The binder covers a mostly helical patch on a Fido domain-containing protein from unclassified Candidatus Naiadarchaeales, where small alanines and greasy side chains sit among arginines and lysines.

Target sequence: MKFGLKKGDVLEINRALGGNLRSESSLDFAFTAAAEKSDRRKLALLWRAILIDHPFDDANKRTVAAITRLYAQAKGLKIEPNRLAKEILNVSKNNIHDLKTVERRIKYATTGN

The starting design is a 74-residue minibinder: MTPELISEILAKYDASEDEKEFAAILAYMGAMQLFKENGADSVSYEEIKEKLESDIAFYVSVAKTFKKNSGTIS

The predicted pose of the binder on its target:
């Protein structure tokens, strides 16, 4: 199943969680760079754009948790919540920019058991 | 019906108000999206209850892990 998340969907999720968009630039870059890429590469670009560049004034980590669950549901993947939360924290705390590494962490969180 | 179900499910959890609020918001959004995609008449009570239980369990666990390891659920 295709992961069809749009920028507006990300904004809607963050707004529902009480956040507000501060700057569009990181999200706009991420969606542009995601064109014609795999769904996991698209999600990795979003993880980096949100967890490191903080386009929202609040709920950046929570927004990433929500969009990752949507990804897992669209792909029919199991997802372990504690593992997901820890990987999100690790990317954020360590400013992990390498997309292959972020993809690997997403894969680890979405193959759960 | 959906808000009442969410409240009923959350009442079973030993979780803080901010953890429950996080789970409630996302569970509600997920239910509304399910209704939008399928038509409300096409979603049985059991289907929505199972989805809400699954989403709430997941998001409560995420929120607890965020708080435990970072001091906030931000």
């Amino acid at each position: 199943m295709k992961f069809g998340l749009k920028k507006g969907d990300v904004l809607e999720i963050n707004r529902a969680l009480g956040g507000n968009l501060r700057s569009e630039s990181s999200l706009d870059f991420a969606f542009t760079a995601a064109a014609e890429k795999s769904d996991r590469r698209k999600l990795a670009l979003l993880w980096r754009a949100i967890l490191i560049d903080h386009p929202f004034d609040d709920a950046n980590k929570r927004t990433v948790a929500a969009i990752t669950r949507l990804y897992a549901q669209a792909k029919g993947l199991k997802i372990e919540p504690n593992r997901l939360a820890k990987e999100i924290l690790n990317v954020s705390k360590n400013n992990i920019h390498d997309l292959k590494t972020v993809e690997r962490r997403i894969k680890y969180a979405t193959t759960g058991n | 019906m959906t808000p009442e179900l969410i409240s009923e499910i959350l009442a079973k959890y030993d979780a803080s108000e901010d953890e429950k609020e996080f789970a409630a918001i996302l569970a509600y959004m997920g239910a509304m999206q399910l209704f939008k995609e399928n038509g409300a008449d096409s979603v049985s009570y059991e289907e929505i209850k199972e989805k809400l239980e699954s989403d709430i369990a997941f998001y409560v666990s995420v929120a607890k892990t965020f708080k435990k390891n970072s001091g906030t659920i931000s």

Its second helix lies against target Ala16 and Leu17, its third runs across target Ala65, Ala66, Arg69 and the stretch from Ile79 to Leu89, and its tail meets target Asn60 to Arg62. All structures and binding outcomes here are computed, and none is backed by experiment. Edits are always in the binder, and each candidate is compared with the parent sequence, the best design so far.

## Candidate 1

In p.Leu26Val/p.Phe58Tyr/p.Phe66Tyr/p.Asn69Arg, the old Leu26 touches target Leu17 and Ala66, Phe58 lies against target Arg69, Ile79, Pro81 and Leu84, Phe66 fills a pocket around target Ala85 and Ile88, and Asn69 grazes target Leu89. The thing to know is that this set greatly weakens the predicted interaction.

The binder docks differently: Tyr58 has no stable partner, and Tyr66 moves to target Ile13, Ala66 and Arg69. Added hydroxyls may suit the greasy sites poorly, but no edit is isolated.

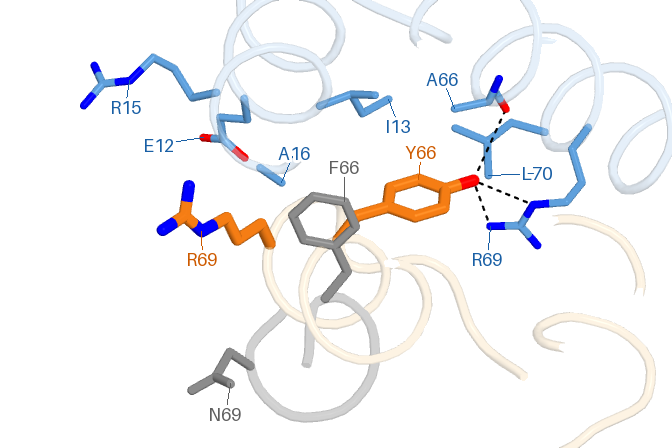
Edits p.Phe66Tyr/p.Asn69Arg near target Ile13, Ala16 and Arg69, with the old binder laid onto the new pose (old side chains gray, new orange, target residues blue). Throughout, dashed lines are the polar contacts of just the one model drawn; the text goes by what most predictions agree on, which may be fewer bonds.

## Candidate 2

The edit p.Gly30Asn replaces a second-helix glycine with no consistent target contact. Here's the deal with this variant: it is predicted to bind far worse.

No reliable pose emerges. The contacts don't explain why, though there may be no room for a side chain here.

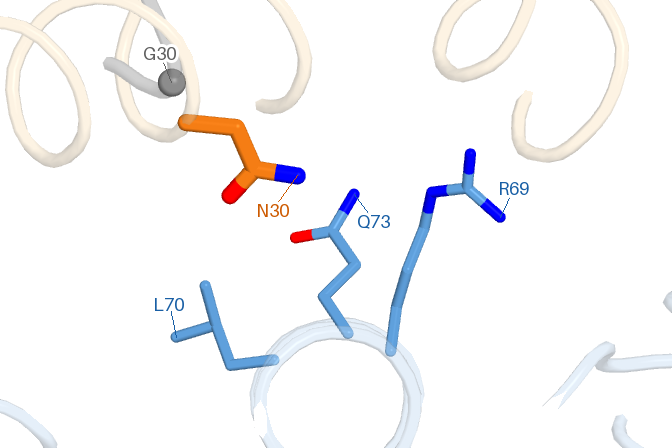
Edit p.Gly30Asn near target Arg69, Leu70 and Gln73.

## Candidate 3

Next is p.Phe58Trp/p.Tyr59Phe/p.Ile73Met/p.Ser74Thr. Phe58 covers the patch around target Pro81, Tyr59 rests on target Ala66 and Arg69, and the tail's Ile73 and Ser74 make backbone hydrogen bonds along target Asn60 to Arg62. Against the parent sequence, the prediction is far worse.

The binder has no dependable placement. Tryptophan might crowd the Phe58 site, but any of the edits could be responsible.

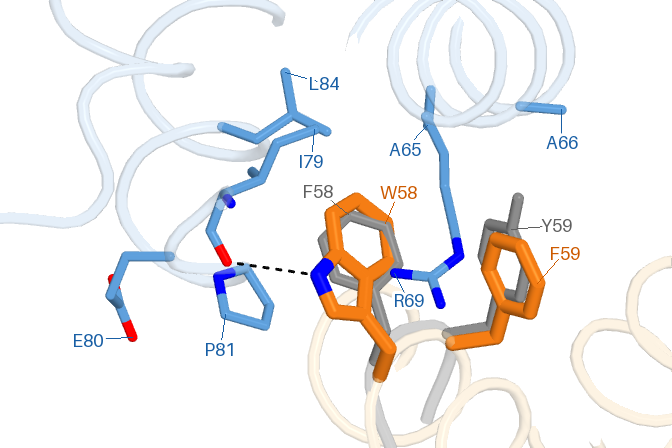
Edits p.Phe58Trp/p.Tyr59Phe near target Ala66, Arg69, Pro81 and Leu84.

## Candidate 4

With p.Leu26Met/p.Gln33Asn/p.Tyr59Trp/p.Asn69Leu, the outgoing Leu26 and Tyr59 share target Ala66, Gln33 has no regular partner, and Asn69 only brushes target Leu89. What matters is that the set strengthens the predicted interaction, so it becomes the parent sequence.

Trp59 spreads across target Ala65, Ala66 and Arg69. Leu69 leans on target Lys86 and Leu89, and its backbone hydrogen-bonds to target Lys93. Met26 keeps target Ala66, while Asn33 stays unengaged. Elsewhere, Ser70 reaches target Leu89 and Ser74 bonds to target Asp58, though Ser54 loses its bond to target Arg69. Broader hydrophobic coverage plausibly helps, but the credit belongs to the group.

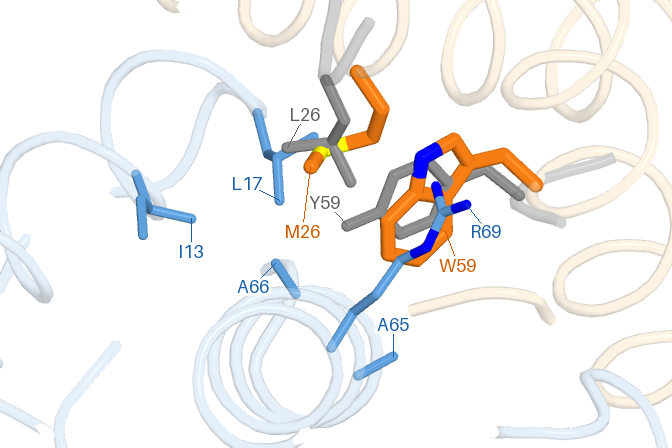
Edits p.Tyr59Trp/p.Leu26Met near target Leu17, Ala65, Ala66 and Arg69.

## Candidate 5

The edit p.Leu69Phe swaps out the leucine lying on target Lys86 and Leu89. The deal here is that predicted binding gets worse.

Phe69 keeps target Lys86 but loses Leu89 and the backbone bond to Lys93, and binder Ser70 also leaves target Leu89. A rigid ring probably fits this end of the helix less snugly.

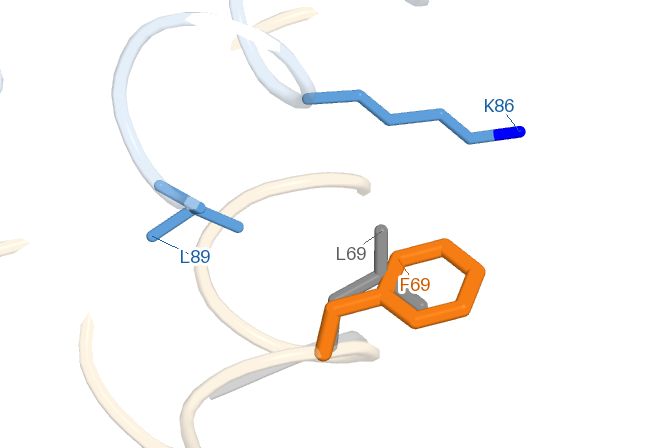
Edit p.Leu69Phe beside target Lys86 and Leu89.

## Candidate 6

In p.Phe66Gln, the outgoing ring is surrounded by target Lys61, Arg62, Ala65, Ala85, Ile88 and Leu89. Relative to the parent sequence, the computed result is far worse.

No convincing pose remains. Lysine and arginine have hydrocarbon stems, so this pocket is greasier than it sounds, and a polar amide likely fills it poorly.

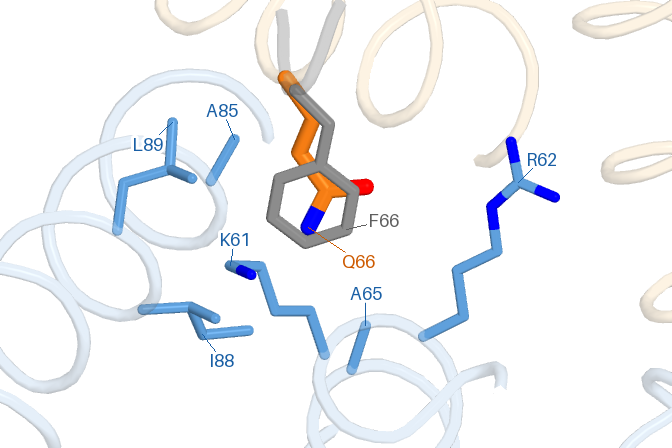
Edit p.Phe66Gln among target Lys61, Arg62, Ala85 and Ile88.

## Candidate 7

The edit p.Phe22Ile changes the ring that bridges target Leu17 and Arg62. The thing to know is that it sharply weakens the modelled interaction.

Ile22 touches only target Arg62, and binder Ile25, Met26 and Trp59 lose target Leu17, Ala66 and Arg69, respectively. A shorter, branched side chain seems unable to span the gap, unsettling its neighbours.

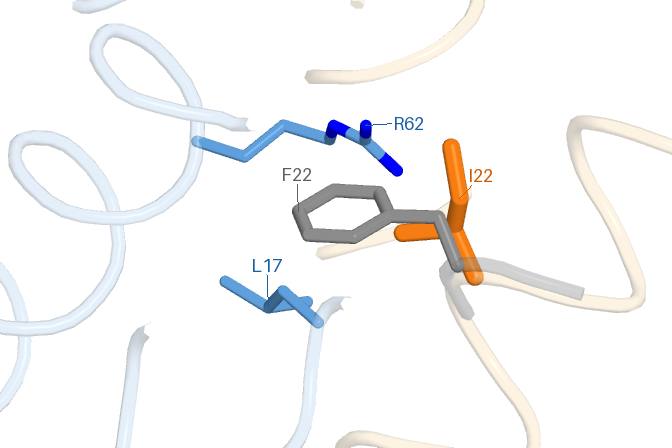
Edit p.Phe22Ile near target Leu17 and Arg62.

## Candidate 8

Now take p.Phe22Tyr/p.Phe58His/p.Ser61Ala/p.Leu69Ile. Beforehand, Phe22 touches target Leu17 and Arg62, Phe58 and Ser61 share target Pro81, and Leu69 sits on target Lys86 and Leu89. Here's the deal: this variant is expected to bind far worse.

The pose changes. Tyr22 hydrogen-bonds to the backbone of target Arg62, His58 and Ala61 have no lasting contacts, and Ile69 lands on target Glu12 and Ile13. Making both rings more polar could be the trouble, though the edits can't be separated.

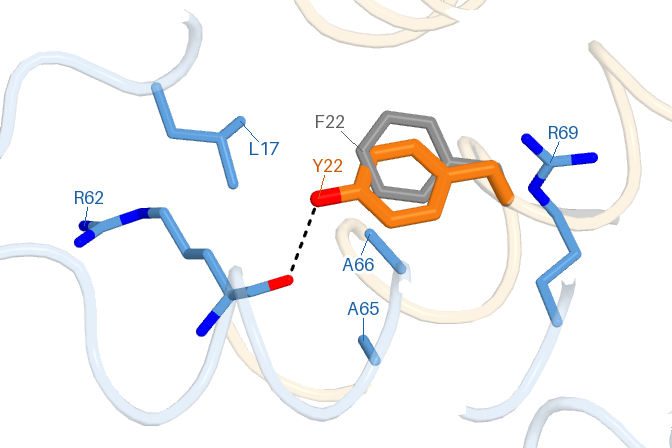
Edit p.Phe22Tyr near target Arg62, Ala65, Ala66 and Arg69, with the old binder laid onto the new pose.

## Candidate 9

The edit p.Phe22Glu puts an acid where the ring meets target Leu17 and Arg62. Compared with the parent sequence, it is predicted to be far worse.

The binder finds no trustworthy pose. Glutamate could in principle pair with arginine, but this site apparently needs the ring's nonpolar surface more.

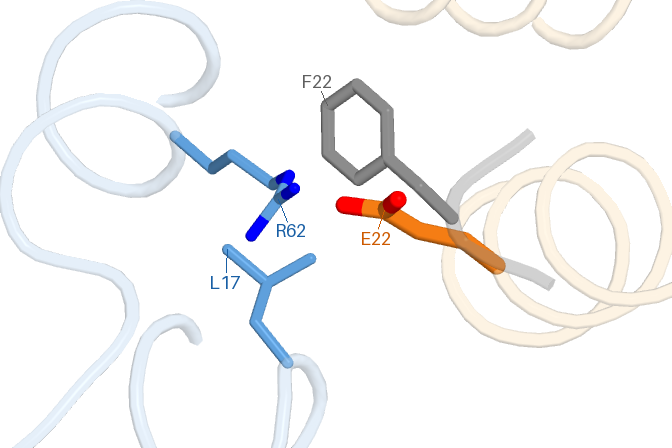
Edit p.Phe22Glu near target Leu17 and Arg62.

## Candidate 10

With p.Ile25Val, the side chain resting on target Ala16 and Leu17 loses one carbon. What to know here is that it strengthens the predicted interaction, and it joins the parent sequence.

Val25 keeps the same partners, so the contacts don't explain the gain. Perhaps the smaller residue lets the helices settle together more comfortably.

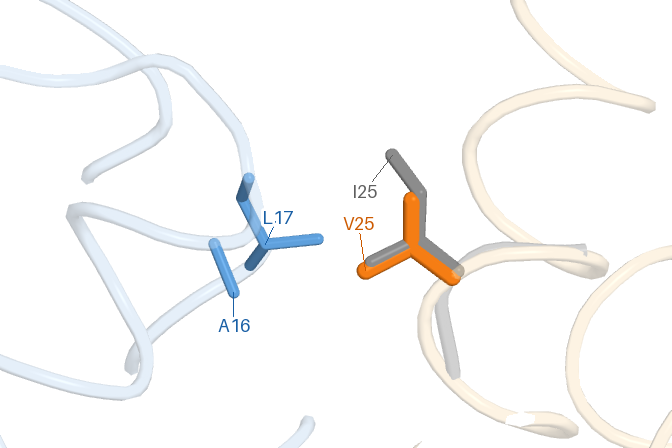
Edit p.Ile25Val against target Ala16 and Leu17.

## Candidate 11

In p.Phe66Leu/p.Leu69Val/p.Ile73Gln/p.Ser74Gly, the old Phe66 and Leu69 both touch target Leu89, Ile73 holds target Arg62, and Ser74 hydrogen-bonds along target Asp58 to Lys61. The deal with this variant is much poorer predicted binding.

No credible pose is found. Shrinking the hydrophobic side chains while loosening the tail with glycine probably removes too much support, but the individual costs are unknown.

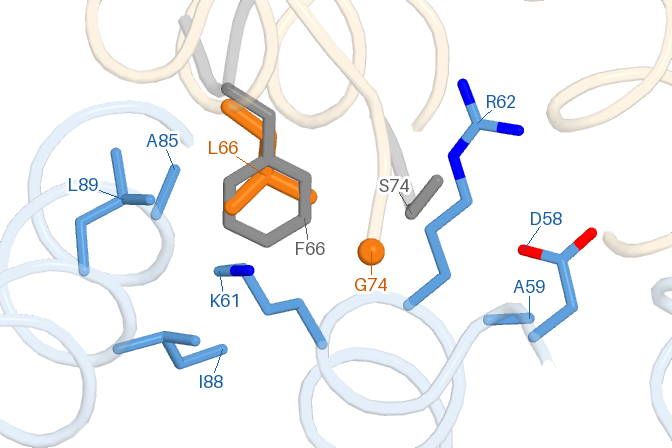
Edits p.Phe66Leu/p.Ser74Gly near target Asp58, Lys61, Ile88 and Leu89.

## Candidate 12

The edit p.Thr65Val replaces a threonine that hydrogen-bonds to target Asn82 and touches target Ala85. Set against the parent sequence, the prediction comes out far worse.

Val65 contacts both residues but cannot make that bond, and binder Ser70 loses target Leu89. Since valine and threonine are nearly the same shape, the missing hydroxyl is the likely cause.

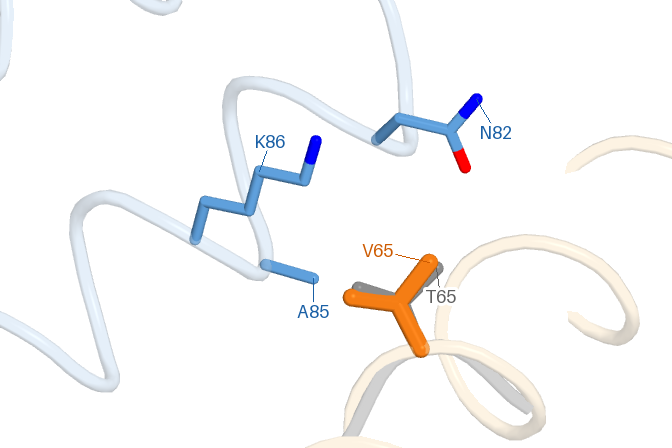
Edit p.Thr65Val beside target Asn82, Ala85 and Lys86.

## Candidate 13

With p.Phe66Met, a flexible chain replaces the ring enclosed by target Lys61, Arg62, Ala65, Ala85, Ile88 and Leu89. The thing to know is that it weakens the computed interaction.

Met66 retains only target Lys61, Ala85 and Ile88, while binder Phe58 loses target Leu84 and Ser74 loses target Asp58. Methionine is tolerated better than glutamine, presumably because it is nonpolar, yet it seems too slim for the pocket.

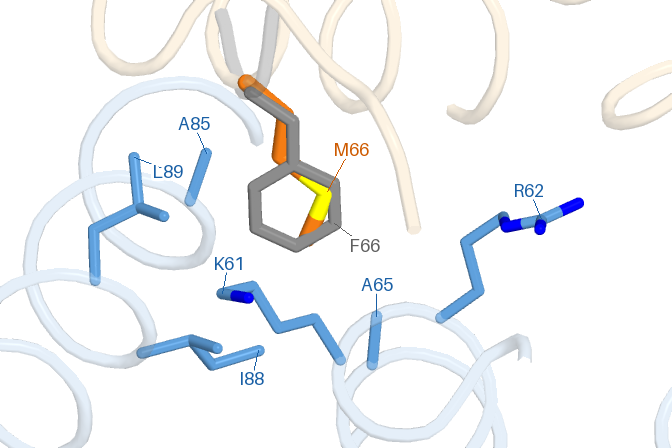
Edit p.Phe66Met among target Lys61, Ala85, Ile88 and Leu89.

## Candidate 14

The edit p.Phe22Trp enlarges the ring between target Leu17 and Arg62. So here's the deal: it is predicted to bind far worse.

Trp22 keeps both partners, so the contacts alone don't account for this. The larger ring may fit awkwardly, which would mean that shape matters as well as reach.

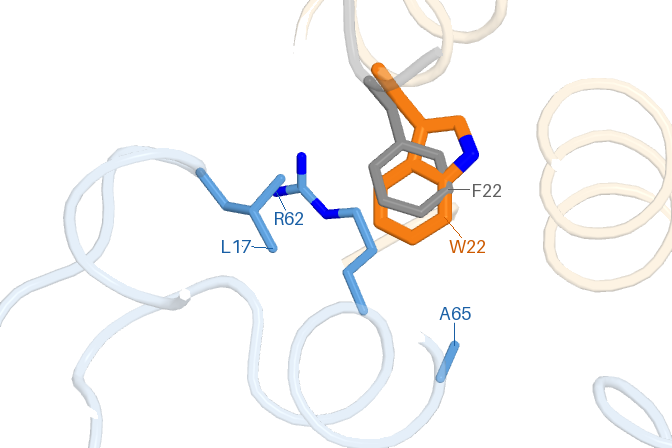
Edit p.Phe22Trp near target Leu17, Arg62 and Ala65.

## Candidate 15

In p.Ser61Gln, the starting point is a small serine touching target Pro81. Compared with the parent sequence, the prediction is better, and the edit is carried forward.

Gln61 keeps target Pro81 and also lies against target Asn82 and hydrogen-bonds to it, while binder Met29 picks up target Ala16. The longer side chain probably helps by bringing its amide within reach of a polar partner.

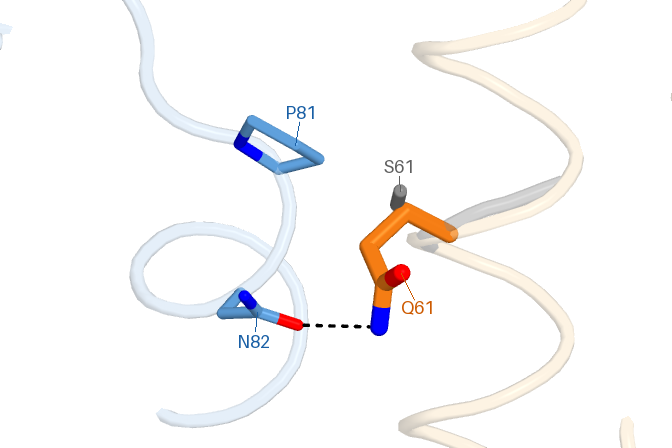
Edit p.Ser61Gln beside target Pro81 and Asn82.

## Candidate 16

The edit p.Phe22Met offers a flexible hydrophobic chain in place of the ring on target Leu17 and Arg62. The point to know is that it greatly weakens the predicted interaction.

Like isoleucine, Met22 holds only target Arg62. Being greasy is apparently not enough without phenylalanine's particular size and flat shape.

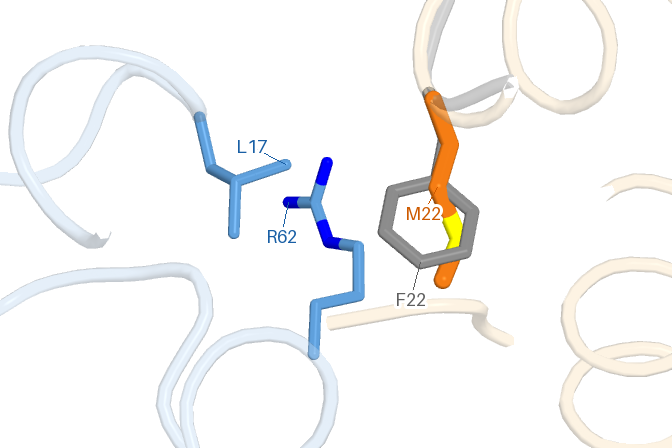
Edit p.Phe22Met near target Leu17 and Arg62.

## Candidate 17

With p.Val62Phe, a ring replaces a valine whose only partner is target Pro81. The deal with this one is that modelled binding is far worse.

Phe62 reaches target Ala65, Pro81, Leu84, Ala85 and Ile88, but across the interface binder Phe22 loses target Leu17, and Val25 loses both target Ala16 and Leu17. The ring likely acts as a wedge, gaining local contact while lifting the second helix.

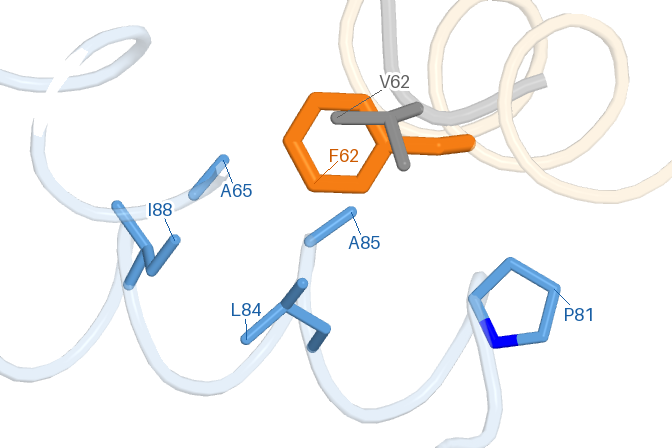
Edit p.Val62Phe among target Ala65, Pro81, Leu84, Ala85 and Ile88.

## What the target wants

The best design is candidate 15, which carries p.Ile25Val/p.Leu26Met/p.Gln33Asn/p.Tyr59Trp/p.Ser61Gln/p.Asn69Leu. It has a confidently modelled interface and is predicted to bind far better than the start.

Final sequence: MTPELISEILAKYDASEDEKEFAAVMAYMGAMNLFKENGADSVSYEEIKEKLESDIAFWVQVAKTFKKLSGTIS

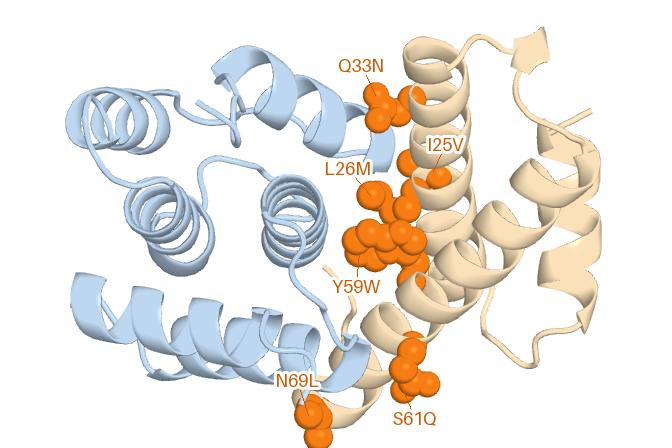
The final complex, with the target pale blue, the binder pale orange and side chains that differ from the start as orange spheres.

The predictions favor phenylalanine at binder position 22, bridging target Leu17 and Arg62, and at 66, filling the pocket around target Ala85 and Ile88. They favor small residues nearby, namely Val25, Gly30 and Val62, and hydrogen-bonding side chains facing target Asn82, namely Gln61 and Thr65.

Leucine beats phenylalanine at binder position 69, while Met26 and Trp59 over target Ala66 are supported only as part of a group. Phe58 near target Pro81, the Asp55 salt bridge to target Arg69 and the tail's backbone bonds also carry the modelled interface, though none is tested alone.

The predictions argue against replacing Phe22 or Phe66, even with other hydrophobic residues, against removing the Thr65 hydroxyl, and against adding bulk at 30 or 62, since extra contact in one place can cost the fit elsewhere.